# Sequence variants of a minibinder against Csm2

The target is the CRISPR system Cms protein Csm2 from the Bacteroidota/Chlorobiota group.

Target sequence: MENLDIIKAEALIEEAKNKGKAFAEKEIKTNQIRNFFGAVVLIKNDMLSMNEFNFSMIEPKLVLLKPKLAYAAGRQKKVEDFKTFMDDAIDAVLKANDKEKAVKNFFNLIESVVAYHKYYGGD

Starting binder sequence: SEERQREVERQENELRAELARRRAEIKADHDADPDPGSDEAQDRFIDRVLKAAVEYNEALLRLYRAAQ

Predicted complex (target, then binder):
Amino acid sequence: MENLDIIKAEALIEEAKNKGKAFAEKEIKTNQIRNFFGAVVLIKNDMLSMNEFNFSMIEPKLVLLKPKLAYAAGRQKKVEDFKTFMDDAIDAVLKANDKEKAVKNFFNLIESVVAYHKYYGGD
Amino acid sequence: SEERQREVERQENELRAELARRRAEIKADHDADPDPGSDEAQDRFIDRVLKAAVEYNEALLRLYRAAQ
């Protein structure tokens, strides 16, 4: 997962749709990933409350998702693919040149993946 | 053409504005809930946010495919 700062909207949506469908087909349930979606929403809200973008305030919150993902995947093997996707997305933000664009695209990507996951298989 | 690209951008902006209005309404309804911290209120809030996101994404895909 590279170039989150320059990805085009159509490509982002298609990636999210494919991932959300794949997670639903692997029988990952909405309640198994909802806590992580909630955490992402909280980080997005913090960013939106800033007078100006400050990545140093965002970065630790993104990185701290990783141990939570590892713990969940260790308990439920089916979550492993979601953990890998999330880790790759977080790493893509950390590697990006334009942090603000990458973080905004990260939020759009994760929100869309969760939305398509529910659409294709969540109740 | 440049005119088609400008029309696509105009329609993108309208879709984005509509999503923003829906998200504001969803948030206002959630904040007005008698117990917004309950699992039920949070589930309803999340479900509405996710539904709005799919509808917006699908509208964008239709727009881009029509512009090809």

All structures and outcomes here are computed predictions, plausible but unverified by measurement.

## 1. R23L and N57L

Binder R23, in helix 1, forms a salt bridge with target E111 near target K44. Binder N57, in helix 2, contacts target I13 and Y116 and hydrogen-bonds to S112. With leucine at both positions, predicted binding is sharply down. No reliable complex emerges. Lost polar contacts may be responsible, but the two effects cannot be separated here.

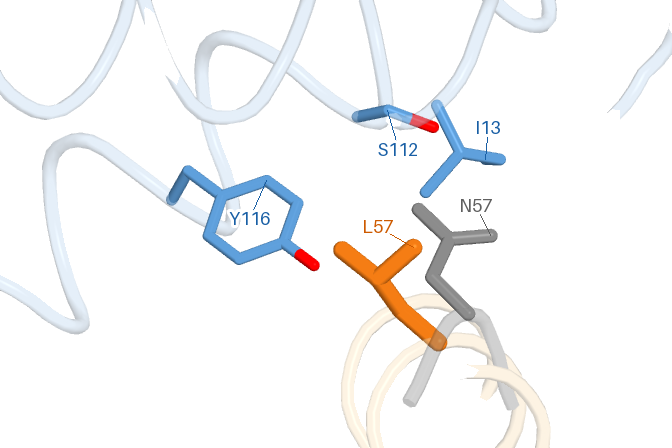
N57L is shown with the old side chain gray, the new one orange, and target I13, S112 and Y116 blue. Only one of the repeated predictions is pictured each time, with dashes for its possible hydrogen bonds; the text goes by what most predictions agree on, which may be fewer bonds.

## 2. L50V and Q68K

Binder L50, in helix 2, rests against target F37, V114, A115 and K118, while the binder's terminal Q68 grazes target E10. Predicted affinity after both edits stands about level with that of the parent sequence, which is retained. V50 touches target A115, K118 and Y119, and K68 pairs with target E10. Salt bridges also shift elsewhere, so gains and losses may cancel.

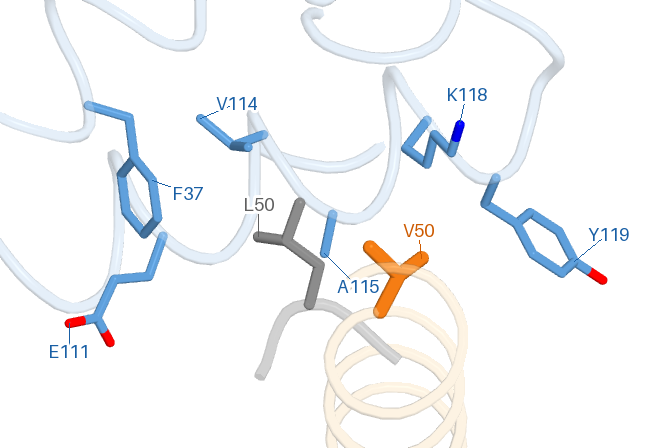
L50V is shown with target F37, V114, A115, K118 and Y119.

## 3. R23L and N57P

Leucine again removes the binder's salt bridge to target E111, while proline replaces the asparagine bonded to target S112. This variant is predicted to leave the binder far less able to bind. The pose is uncertain, and beyond removing polar contacts, proline probably disrupts helix 2.

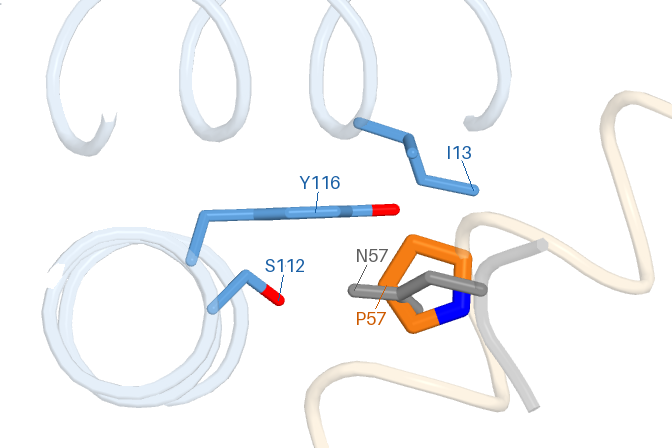
N57P is overlaid on the parent pose beside target I13, S112 and Y116.

## 4. I46F

Binder I46, in helix 2, lies against target R34 and F37. The prediction for I46F is an improvement, and the variant becomes the parent sequence. F46 keeps both partners, and its ring plausibly fits the aromatic F37 and the flat guanidinium of R34 better. Elsewhere, binder R65 gains a salt bridge to target E14.

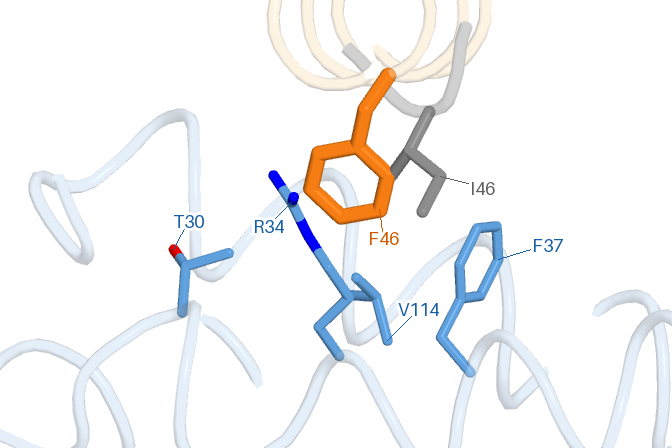
I46F is shown with target R34 and F37.

## 5. V54A and E58D

In helix 2, binder V54 contacts target A115, Y116 and Y119, while binder E58 pairs with target K17 and hydrogen-bonds to Y116. Both side chains are shortened, and modelled affinity falls steeply. No dependable pose results. The shorter residues may fail to reach their partners, though neither edit is tested alone.

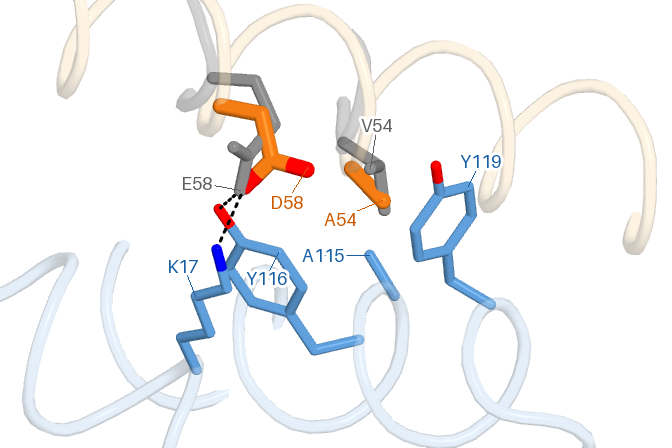
V54A and E58D appear with target K17, A115, Y116 and Y119.

## 6. V54L

This edit enlarges binder V54, which sits against target A115, Y116 and Y119. Predicted binding is far down. L54 keeps both tyrosines but loses A115, and binder L50 and L61 each lose a contact. Leucine may be too long to let the helix seat closely.

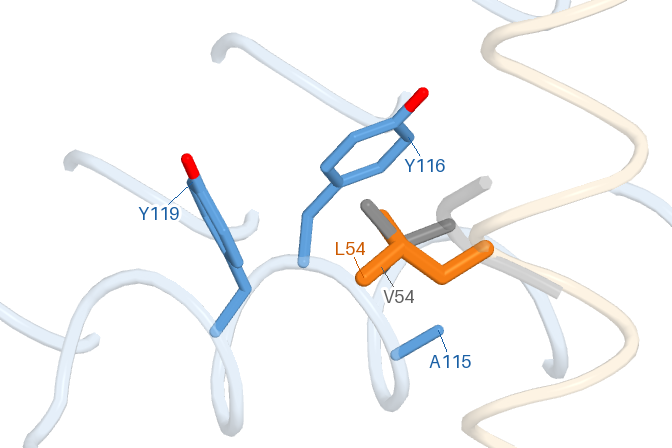
V54L is shown with target A115, Y116 and Y119.

## 7. L61Q

Binder L61, late in helix 2, touches target E10, I13 and E14. Computed affinity after L61Q stands far below that of the parent sequence. The binder cannot be placed reliably. A polar amide probably covers target I13 and the glutamates' carbon stems poorly.

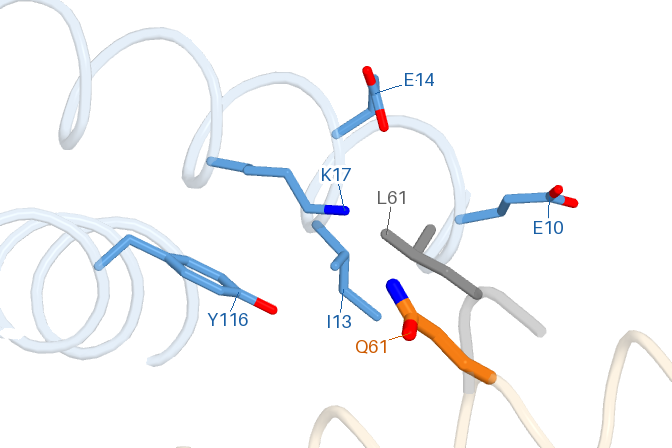
L61Q appears with target E10, I13 and E14.

## 8. F46L

Leucine replaces binder F46, the ring against target R34 and F37. The variant is expected to be less able to bind. L46 still touches both residues, as isoleucine does, which suggests that an aromatic face suits this patch better than a branched aliphatic chain.

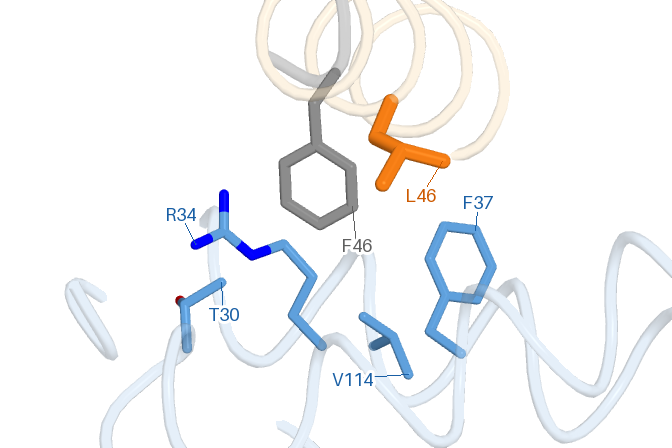
F46L is shown with target R34 and F37.

## 9. R65D

Binder R65, near the end of helix 2, forms a salt bridge with target E14. The prediction for R65D is a large setback. No credible pose is obtained. Aspartate would face target E10 and E14, making charge repulsion a likely cause.

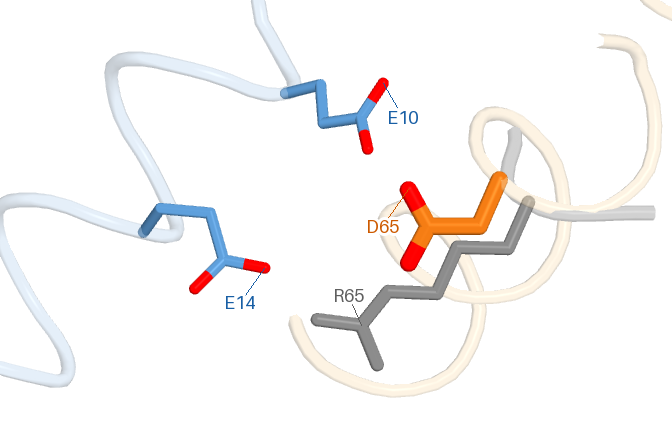
R65D is overlaid on the parent pose beside target E10 and E14.

## 10. N57L

Binder N57 contacts target I13 and Y116 and hydrogen-bonds to S112. With N57L as the only edit, predicted affinity falls. Leucine touches all three residues but cannot form the hydrogen bond, which apparently matters more than added hydrophobic surface.

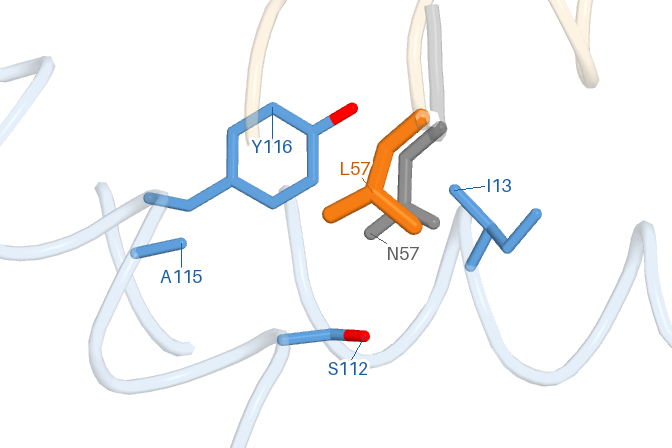
N57L appears with target I13, S112 and Y116.

## 11. L50Y and A53I

Binder L50 contacts target F37, V114, A115 and K118, while binder A53, one turn along, only brushes target A115. With both edits, predicted binding is sharply up, and this variant becomes the parent sequence.

Y50 keeps all four partners, I53 reaches target F37, S112 and A115, and binder V49 now meets target F37. The larger side chains probably fill space around this mostly nonpolar patch, although neither edit can be credited alone.

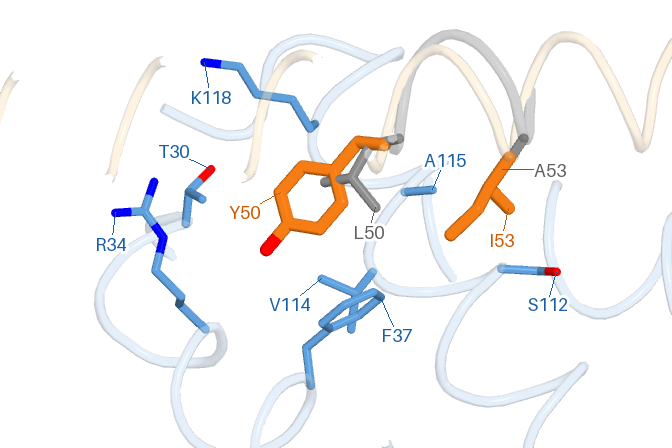
L50Y and A53I are shown with target F37, S112, V114, A115 and K118.

## 12. F46W

Tryptophan replaces binder F46 against target R34 and F37. Modelled affinity stands below that of the parent sequence. W46 has the same partners, so the contacts do not explain the decline. The larger ring may simply fit less well.

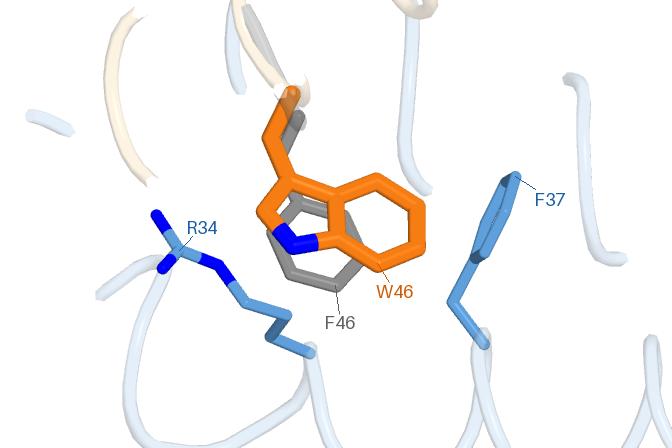
F46W is shown with target R34 and F37.

## 13. E58A and Y64R

Binder E58 bonds with target K17 and Y116, and binder Y64, late in helix 2, covers target A9 and E10. The variant is predicted to be less able to bind. Neither new residue holds a lasting contact, and binder N57 and L60 lose some packing. Either edit could account for the decline.

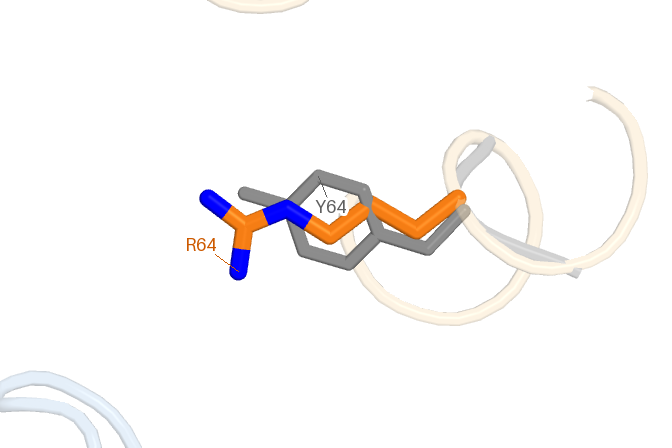
Y64R is shown with the parent binder overlaid on the new pose and no target residue close enough to draw.

## 14. Q42Y and I53Y

Binder Q42, in helix 2, grazes target R34, while binder I53 contacts target F37, S112 and A115. The computed result for two tyrosines is a major setback. Y42 finds no stable partner, Y53 only skims target E111 and A115, and binder R23 loses its salt bridge. Tyrosine may be too bulky for position 53.

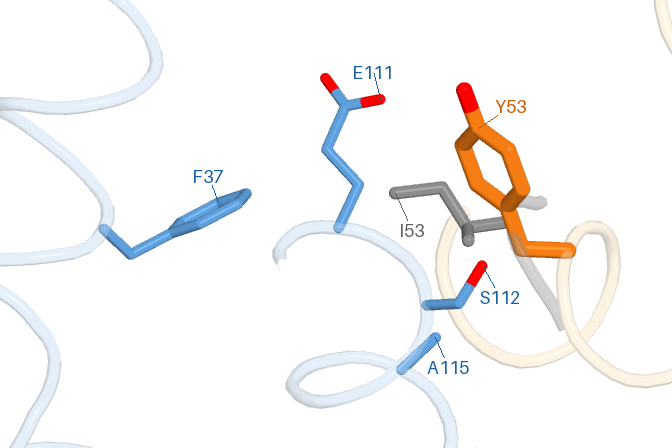
I53Y appears with target F37, E111, S112 and A115.

## 15. D43E and I53L

Binder D43, in helix 2, pairs with target R34, and binder I53 lies against target F37, S112 and A115. With these two conservative edits, predicted affinity falls steeply. E43 bridges target R34 and K118, but L53 trades target F37 and S112 for E111, and binder F46 loses both partners. An extra salt bridge seemingly cannot offset the disturbed packing.

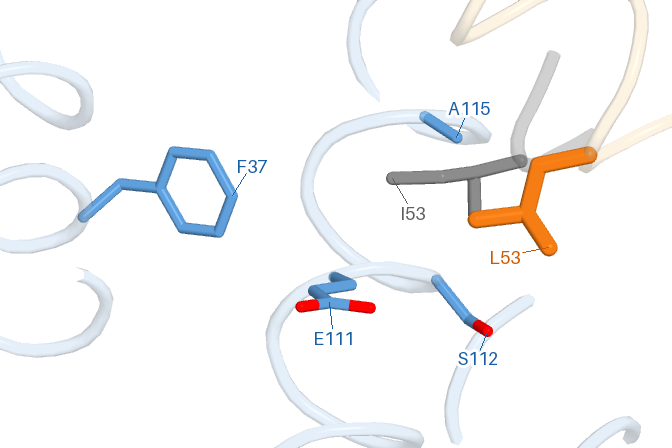
I53L is shown with target F37, E111, S112 and A115.

## 16. L61F and Q68I

Binder L61 contacts target E10 and I13, while binder Q68 scarcely reaches E10. With both edits, expected binding is far down. F61 touches target I13 and E14, and I68 remains peripheral. These modest shifts do not explain so large a loss, though the rigid ring may fit poorly.

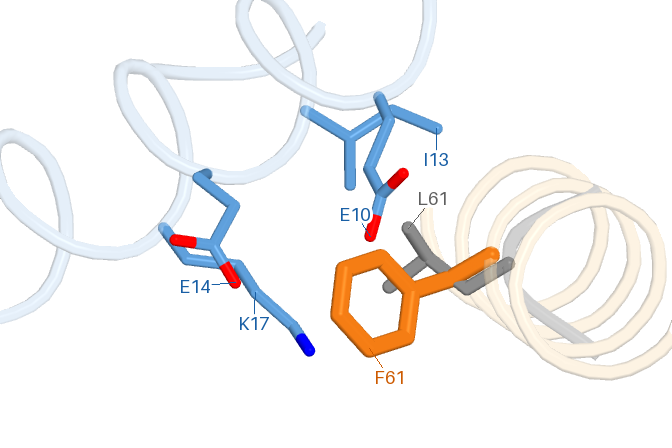
L61F appears with target E10, I13, E14 and K17.

## 17. Y50R and Y64W

Binder Y50 lies against target F37, V114, A115 and K118, and binder Y64 against target A9 and E10. Predicted affinity after both edits stands below that of the parent sequence. R50 hydrogen-bonds to target T30, H117 and the V114 backbone, and W64 adds target I13. However, R50 sits near the positive target K118, and binder positions 50 and 53 both lose target F37, which may outweigh the gains.

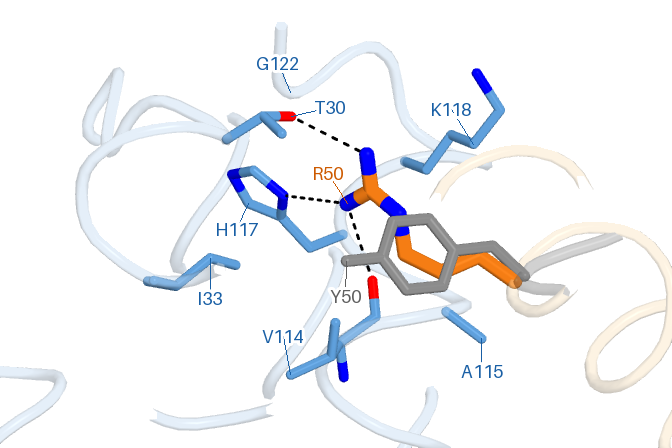
Y50R is shown with target T30, V114, A115, H117 and K118.

## 18. V49K

Binder V49, in helix 2, rests on target F37. The V49K variant is predicted to be less able to bind. K49 makes no persistent contact, and binder F46 and I53 also lose F37, suggesting that a charge here unsettles the hydrophobic cluster.

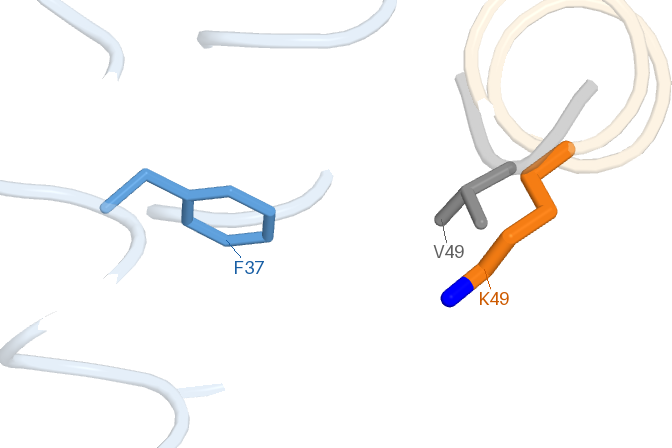
V49K is shown with target F37.

## Final design and target preferences

The best design is variant 11, which carries I46F, L50Y and A53I. It has a confidently modelled interface and is predicted to bind far better than the starting binder.

Final sequence: SEERQREVERQENELRAELARRRAEIKADHDADPDPGSDEAQDRFFDRVYKAIVEYNEALLRLYRAAQ

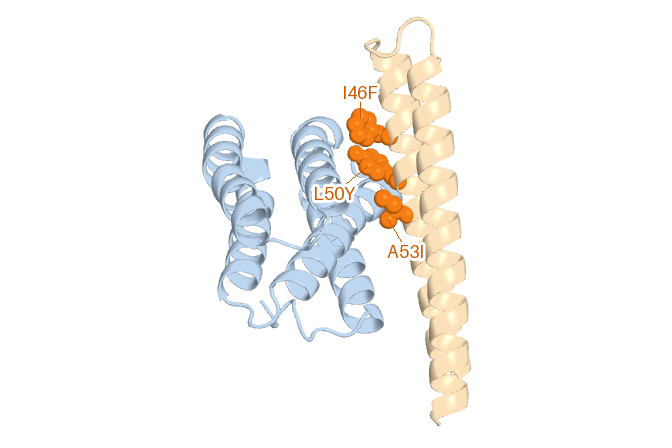
The final complex shows the target in pale blue and the binder in pale orange, with side chains changed from the start as orange spheres.

The predictions favor a binder whose second helix packs closely around target F37 and A115. Phenylalanine does best among the residues tried at binder position 46, alongside valine at 49 and the pairing of tyrosine at 50 with isoleucine at 53. Further along, they favor a compact valine at 54 against target A115, Y116 and Y119, and leucine at 61 over target I13.

Among polar contacts, they favor asparagine at 57 for target S112 and arginine at 65 near target E10 and E14. Binder R23, D43 and E58 also form salt bridges, and Y64 adds packing, but these are tested only in paired edits.

The predictions disfavor charge in the cluster around target F37, an acid at binder position 65, glutamine at 61 and probably proline within helix 2. Added bulk is no guarantee either, since tryptophan at 46 and leucine at 54 both lower predicted affinity.